The target is a DUF4248 domain-containing protein from Bacteroidaceae.

Target sequence: MKELIEEKKFEMRAYDKVELALLYCPGRSAESALKTLMRWIKQCQPLMQALGGIGYNVRRHRFLRQEVEQIVRHLGEP

Starting antibody Fv, with VH and VL each numbered sequentially: VH: QVQLVQSGAEVKKPGASVKVSCKAFGYTFTDHRMHWVRQAPGQGLEWVGWIDEETGYARYAQKFQGRVTMTRDTSISTAYMELSRLRSDDTAVYYCARGAPPPSRALSSWGQGTMVTVSS VL: DIQMTQSPSSVSASVGDRVTIACQASQYIYDFLNWYQQRPGKAPQLLIYAASNLQSGVPSRFSGSGSGTDFTLTINSLQPEDFATYYCQQYRSAPFTFGGGTKLEIK

Computed backbone of the complex, before any changes:
């Protein structure tokens, strides 16, 4: 029997930055996906302001749950 | 100026397959996606899926899983949608539309549509 | 899946009238809503993205408002070319579903 795989429902939780980037940019390399997601974030001024307001740390390799919430609120779900 | 030009109308019998093409003009490929949307006569718009033009990764609405295949040929800037095991209720105009990346995800350019008629 | 409900399904109006079309989402979609216009026999065209932003070249008589689950397209001072069918579409999450459409007819 061929399985028909239903797309997994997106979960609002913390993610490694590469993990979330691959959800937004499937089929790309980890490096390309991350660069693309970070470009979308940086180009969205309201999102950058929201992340700054909750203490976003650009050097951390994870997005915290509340940071993921802000990303989704501005870019839509993956 | 982006232009999307689709292949001509098709008449098919139930059980057959159809492959619609969508040739793109006037843009540099980036992180856009080609969407496919259909419209049965007298009815509304129905989202079929999208294909990432750069990678060929595709995502389909659950209703079409297992019957639809989206592909592209980057050398001729052409996207394809193939629908198999056609039924009479697949009769519709099929549109391609180029989707912007987040945040807008808007379908800002549409093809002219391809009428696919499925009849005995 | 997020269901989009448009109302009314049709409306008759005269040139110069103001018309309001509603769109409601079954789940919270923030401002992730686009509006499209489809003239008879033609492909849809983007009017509004992100609930309230006019696409380039769209007349200022069109406006969009709303957030969350309730959205409105308003057309002020209808023109003859505005008689068409209007669709909303959510883009919060795939599948990127459309509303059922609102047909705007000349009275």
């Amino acid at each position: 029997m061929k399985e028909l795989i239903e797309e997994k429902k997106f979960e609002m939780r913390a993610y490694d930055k590469v993990e979330l980037a691959l959800l937004y940019c499937p089929g790309r390399s980890a490096e390309s996906a991350l660069k693309t997601l970070m470009r979308w974030i940086k180009q969205c001024q309201p999102l950058m302001q929201a992340l700054g307001g909750i203490g976003y740390n650009v050097r951390r390799h994870r997005f915290l749950r509340q940071e993921v919430e802000q990303i989704v609120r501005h870019l839509g779900e993956p | 100026q982006v232009q999307l030009v689709q292949s001509g109308a098709e008449v098919k019998k139930p059980g057959a397959s159809v492959k619609v093409s969508c040739k793109a003009f006037g843009y540099t490929f980036t992180d856009h996606r080609m969407h496919w949307v259909r419209q049965a006569p007298g009815q509304g718009l129905e989202w079929v899926g999208w294909i990432d033009e750069e990678t060929g990764y595709a995502r389909y609405a659950q209703k079409f899983q297992g019957r639809v295949t989206m592909t592209r040929d980057t050398s001729i800037s052409t996207a394809y949608m193939e629908l198999s095991r056609l039924r009479s209720d697949d009769t519709a105009v099929y549109y391609c539309a180029r989707g912007a990346p987040p945040p807008s995800r808007a379908l800002s350019s549409w093809g002219q549509g391809t009428m696919v008629t499925v009849s005995s | 899946d997020i269901q989009m409900t448009q109302s009314p399904s049709s409306v008759s109006a005269s040139v110069g009238d103001r018309v309001t079309i509603a769109c409601q989402a079954s789940q919270y979609i923030y401002d992730f809503l686009n509006w499209y216009q489809q003239r008879p026999g033609k492909a849809p065209q983007l009017l509004i993205y992100a609930a309230s932003n006019l696409q380039s070249g769209v007349p200022s008589r069109f406006s969009g408002s709303g957030s969350g689950t309730d959205f409105t397209l308003t057309i002020n001072s209808l023109q003859p070319e505005d008689f068409a069918t209007y669709y909303c579409q959510q883009y919060r999450s795939a599948p990127f579903t459309f509303g059922g459409g609102t047909k705007l007819e000349i009275k």

All structures and changes in binding described here are predictions, and none has been measured.

The first design carries VL R92→F in CDR-L3, and predicted binding is greatly improved. The arginine forms a salt bridge with target E77. Phenylalanine gives this up but keeps the backbone hydrogen bond to E77 and spreads its packing to target V72 and G76, suggesting that covering this patch is worth more than pairing charges. This variant becomes the working design.

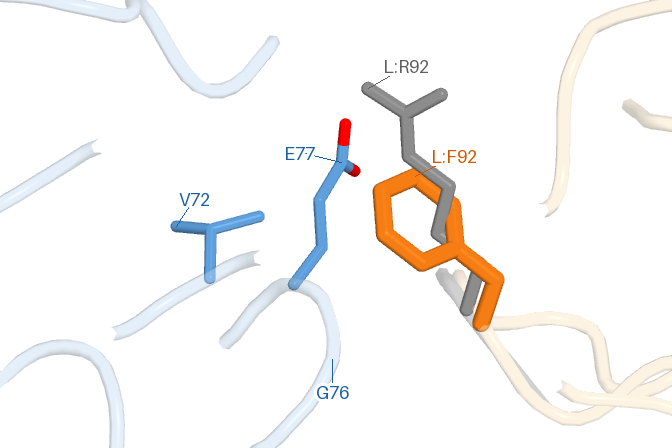
VL R92→F beside target V72, G76 and E77, with the old side chain in gray, the new one in orange and target residues in blue. Each close-up shows one of several predicted models, with close polar atoms joined by dashes; some don't hold up in repeat predictions, and the text doesn't count them.

VH T55→R, in CDR-H2, is predicted to be deleterious. Both side chains rest against target R28, so the longer one gains no new partner. It also brings a positive charge next to another, a plausible source of the penalty. Threonine is retained.

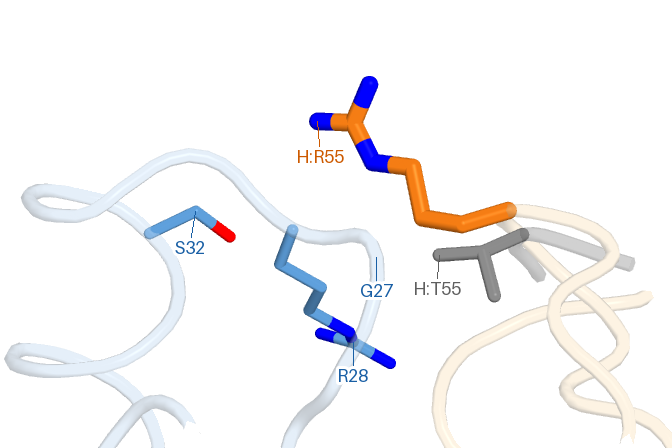
VH T55→R with target G27, R28 and S32.

With VH Y57→R + VL S93→T, in CDR-H2 and CDR-L3, the modelled interface deteriorates sharply. The tyrosine lies across target P26 and G27, whereas arginine reaches only P26. VL T93 preserves the serine's hydrogen bond to target E77, and VH R59 gains one to the backbone of target P78. Loss of the aromatic ring is the likelier cause, although the mutations are not separated. Neither is kept.

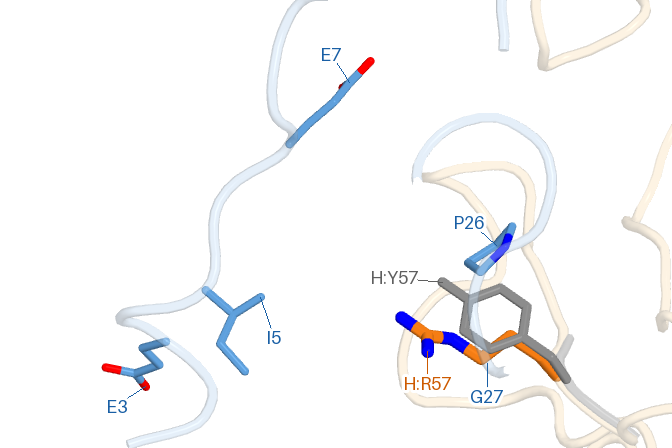
VH Y57→R with target E7, P26 and G27.

The pair VH R105→N + VL F92→R, in CDR-H3 and CDR-L3, is strongly disfavored by the calculation and is dropped. It replaces both the arginine that hydrogen-bonds to the backbone of target E77 and the ring that covers target V72 and G76. The model cannot place this variant reliably, so its contacts are unknown, but undoing the earlier VL mutation probably contributes.

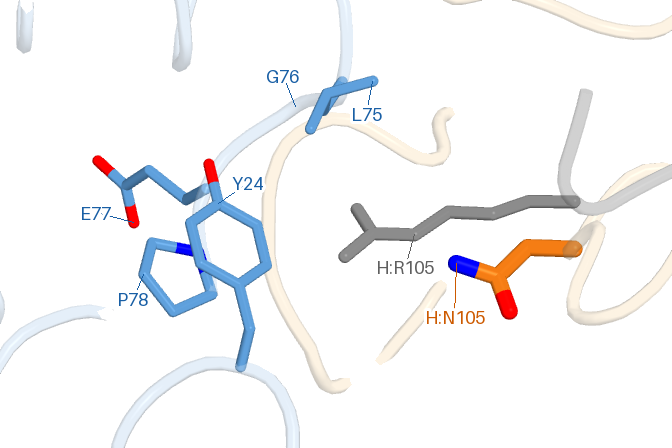
VH R105→N, overlaid on the working design's pose, with target Y24 and L75 to P78.

VH A100→E + VL F32→H, in CDR-H3 and CDR-L1, is predicted to be beneficial. The phenylalanine lies along target R73 to G76; histidine still touches L75 and adds a hydrogen bond to the R73 backbone. A polar ring may suit the exposed backbone near this helix end. VH R105 gains a bond to the backbone of target L75, while VH D31 loses its hydrogen bond to target W40 and VH R59 its salt bridge to target E7. VH position 100 has no persistent contact before or after, but an indirect contribution cannot be excluded. Both mutations enter the working design.

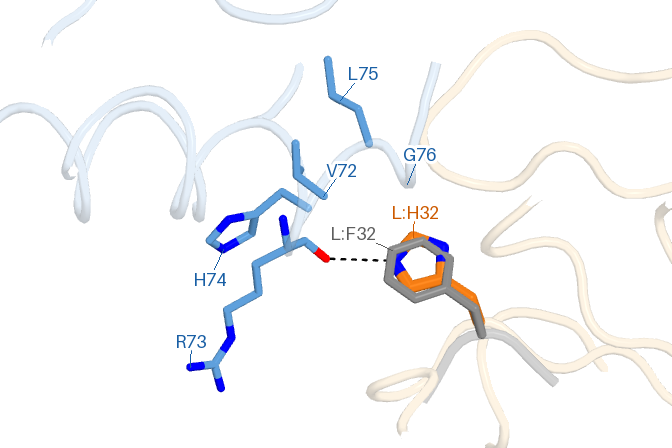
VL F32→H with target V72 to G76.

VH R105→I, in CDR-H3, reduces predicted binding. The arginine sits against target G76 and hydrogen-bonds to the backbone of L75 and E77 on either side. Isoleucine has no side-chain donor and merely grazes L75, which probably explains the loss. Arginine stays.

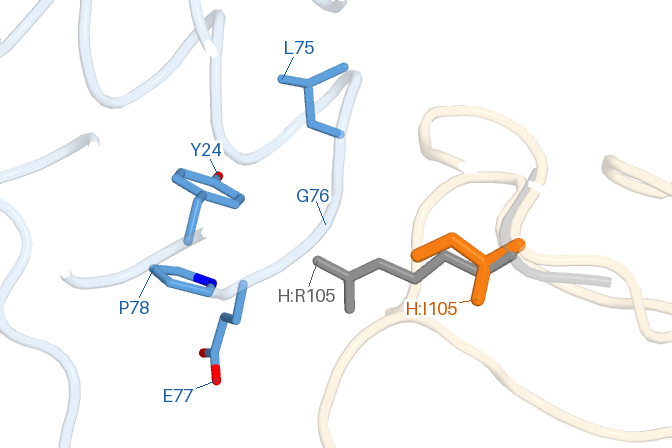
VH R105→I with target Y24 and L75 to P78.

A design with VH Y57→F + VH P102→E, in CDR-H2 and CDR-H3, is less likely to bind, by the model, and is set aside. Phenylalanine still covers target P26 and G27, and glutamate still meets target W40 and L75, though VH R105 loses its bond to L75. Exchanging a rigid proline for a charged residue against these hydrophobic side chains may be the costly part.

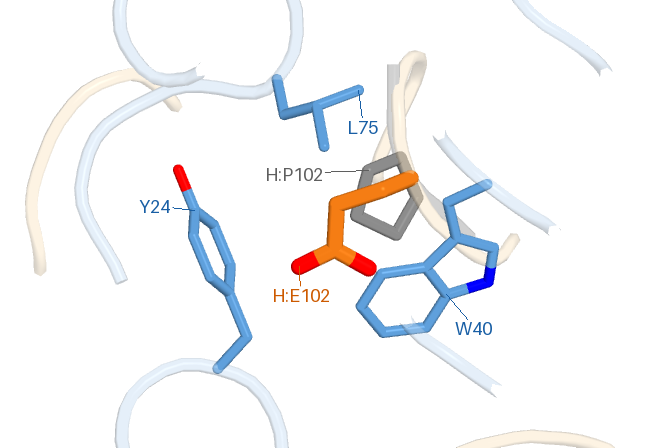
VH P102→E with target Y24, W40 and L75.

With VH R105→L in CDR-H3, predicted binding is greatly reduced. Like isoleucine, leucine only brushes target L75 and forfeits the arginine's bonds to the target backbone. Together, these variants suggest that the site needs reach and hydrogen-bond donors, which aliphatic bulk cannot supply. The working design is unchanged.

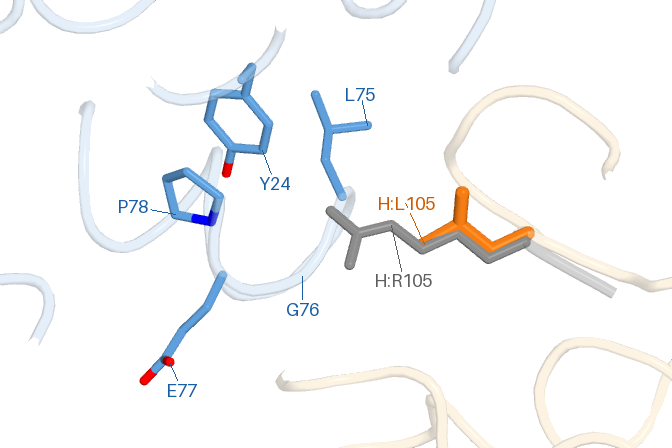
VH R105→L with target Y24 and L75 to P78.

VH P101→L + VL S93→N, in CDR-H3 and CDR-L3, is disfavored by the calculation. Leucine meets target W40 as proline does, and asparagine reproduces the serine's hydrogen bond and packing with target E77. The contacts therefore do not explain the result, and neither mutation is carried forward.

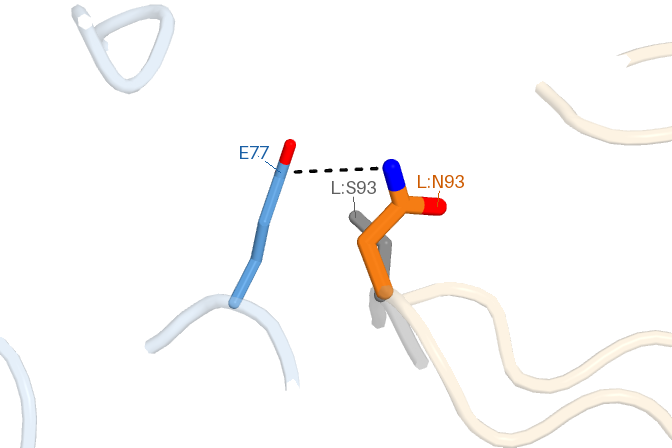
VL S93→N with target E77.

When VH E54→D + VL H32→N is introduced in CDR-H2 and CDR-L1, the modelled interface deteriorates. Both smaller residues keep a polar contact but lose packing: aspartate retains the salt bridge to target R28, and asparagine bonds to the backbone of target R73 but leaves L75. VH R105 also loses its bond to target L75, and VL S93 its packing against target E77. A looser fit may be responsible, and the pair is discarded.

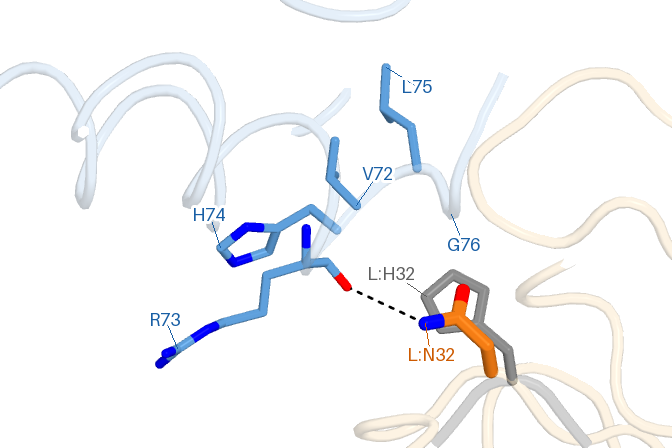
VL H32→N with target V72 to G76.

VH Y57→H + VH R105→T, in CDR-H2 and CDR-H3, is predicted to be strongly deleterious. Histidine maintains the ring contact with target P26 and G27, whereas threonine loses all of the arginine's hold on target L75 to E77. This agrees with the single replacements of VH R105, although histidine may share the responsibility. Neither is adopted.

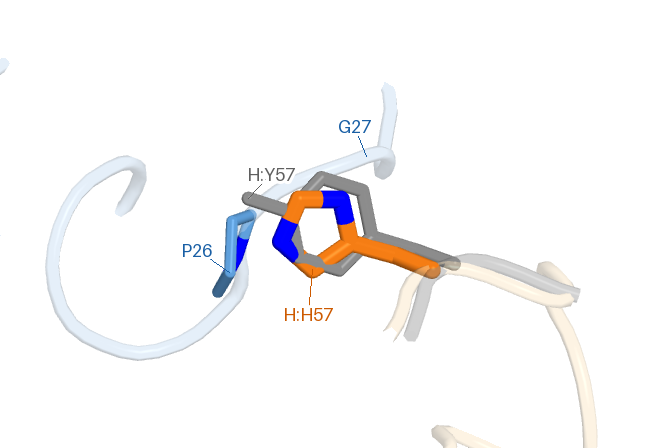
VH Y57→H with target P26 and G27.

For VH R59→M + VL Y30→E, in CDR-H2 and CDR-L1, predicted binding is reduced. Glutamate stays against target R73 and adds a salt bridge to it. However, methionine lacks the arginine's hydrogen bond to the backbone of target P78, and VH R105 loses its bond to target L75. The new charge pair is apparently insufficient compensation, and the working design stands.

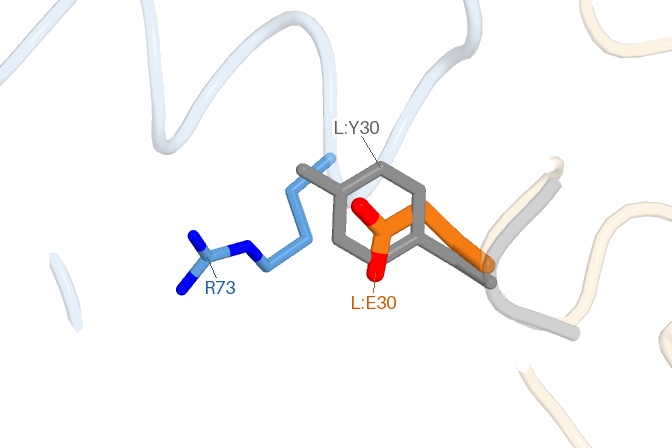
VL Y30→E with target R73.

VL Y30→W, in CDR-L1, is predicted to be neutral. Tryptophan leans on target R73 as tyrosine does, and VH R59 regains its salt bridge with target E7 without evident benefit. Either aromatic face seems adequate against the target arginine, and tyrosine is kept.

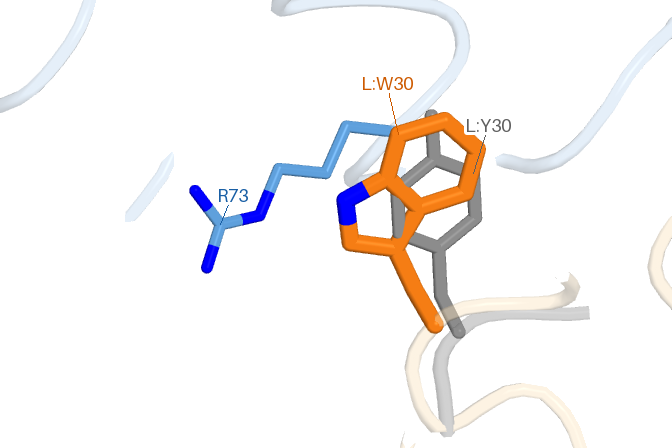
VL Y30→W with target R73.

VH E54→D alone, in CDR-H2, leaves predicted binding essentially unchanged. Glutamate lies against target R28 and forms a salt bridge with it, while the shorter aspartate hardly reaches it here. That contact thus appears dispensable, perhaps because VH D52 also pairs with R28. The result points to VL H32→N as the likelier liability in the earlier pair. Glutamate remains.

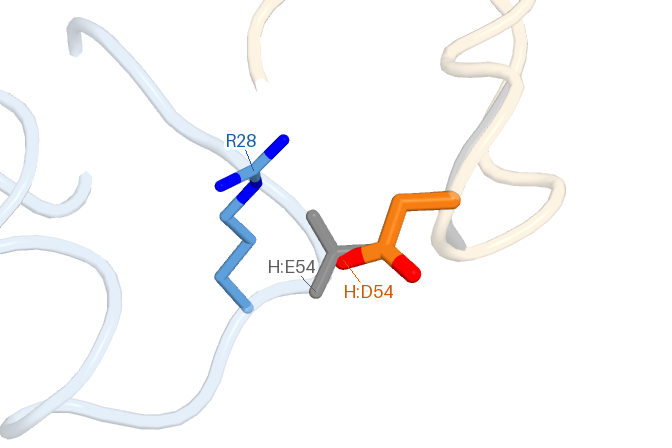
VH E54→D with target R28.

VL Y91→S, in CDR-L3, is favored by the calculation and joins the working design. Neither residue makes lasting contact with the target, so the contacts offer no direct explanation; a smaller side chain may let the neighboring loops settle differently. VH R105 loses its bond to target L75 here too, which suggests that this bond is not essential.

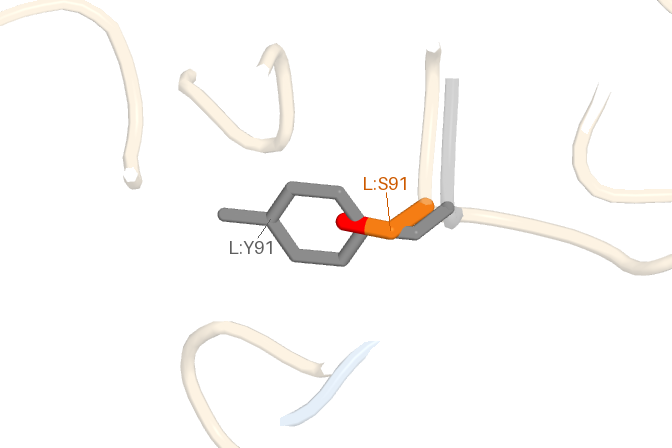
VL Y91→S, with no target residue near enough to be drawn.

With VH Y57→F alone, in CDR-H2, the design is about as likely to bind, by the model. The ring still covers target P26 and G27, so the hydroxyl seems unnecessary, and the bond from VH R59 to target P78 disappears without clear cost. Although the background has changed, this implicates VH P102→E in the earlier pair. Tyrosine is retained.

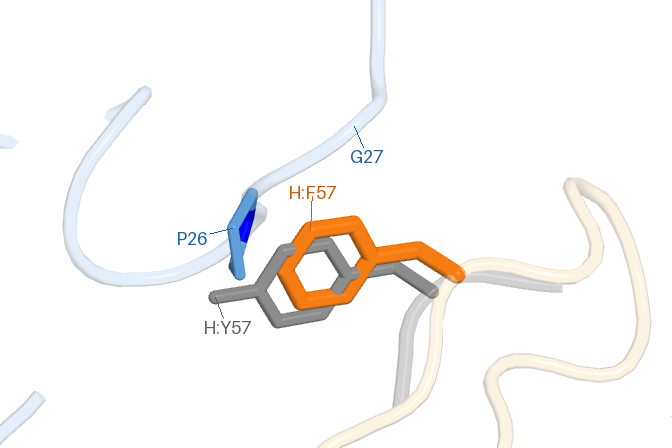
VH Y57→F with target P26 and G27.

VH P103→V, in CDR-H3, is predicted to be neutral. Proline only skims target C44, H74 and L75, whereas valine settles against C44 and H74. VL H32 gains contact with target G76, and VH R59 loses its bond to target P78. The closer packing brings no net advantage, and the mutation is not kept.

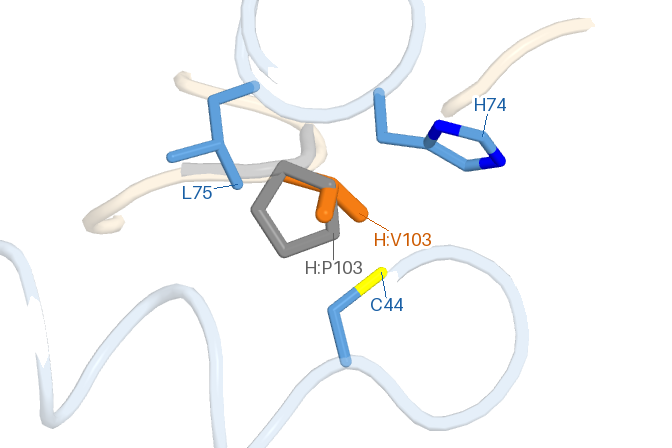
VH P103→V with target C44, H74 and L75.

The best design overall carries VH A100→E + VL F32→H + VL Y91→S + VL R92→F, and its predicted binding is greatly improved over the start, with a confidently modelled interface.

Its sequence is: VH: QVQLVQSGAEVKKPGASVKVSCKAFGYTFTDHRMHWVRQAPGQGLEWVGWIDEETGYARYAQKFQGRVTMTRDTSISTAYMELSRLRSDDTAVYYCARGEPPPSRALSSWGQGTMVTVSS VL: DIQMTQSPSSVSASVGDRVTIACQASQYIYDHLNWYQQRPGKAPQLLIYAASNLQSGVPSRFSGSGSGTDFTLTINSLQPEDFATYYCQQSFSAPFTFGGGTKLEIK

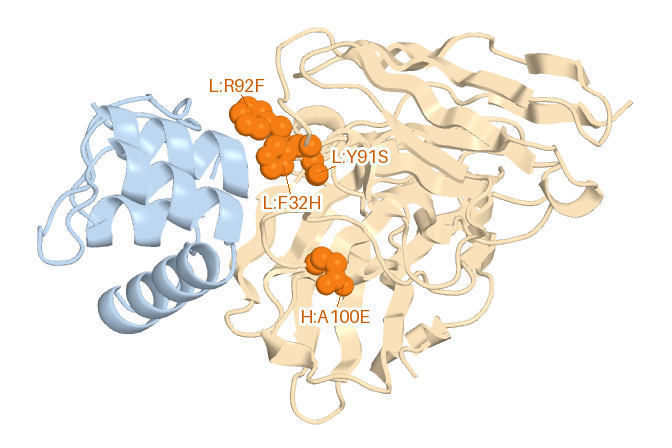
The whole final complex, with the target in pale blue, the binder in pale orange and side chains that differ from the start as orange spheres.

Taken together, the predictions favor a binder that engages the target's C-terminal stretch, V72 to E77, through packing and backbone hydrogen bonds. They prefer phenylalanine at VL 92 over an arginine that pairs with target E77, and arginine at VH 105 to reach the E77 backbone. Histidine at VL 32, favored together with glutamate at VH 100, bonds to target R73 while touching L75. Tyrosine or tryptophan serves at VL 30, VL S93 bonds to target E77, and serine is preferred to tyrosine at VL 91 despite making no steady contact.

Elsewhere, the predictions favor tyrosine or phenylalanine at VH 57 over target P26 and G27, and prolines at VH 101 and 102 against target W40, although these prolines are changed only in pairs of mutations. VH R33 bonds to the backbone of target Y24, and the acidic VH D52 and E54 meet target R28, with aspartate tolerated at VH 54. The changes to avoid are a positive charge at VH 55, shorter uncharged residues at VH 105 and, less certainly, arginine at VH 57, glutamate at VH 102 and asparagine at VL 32.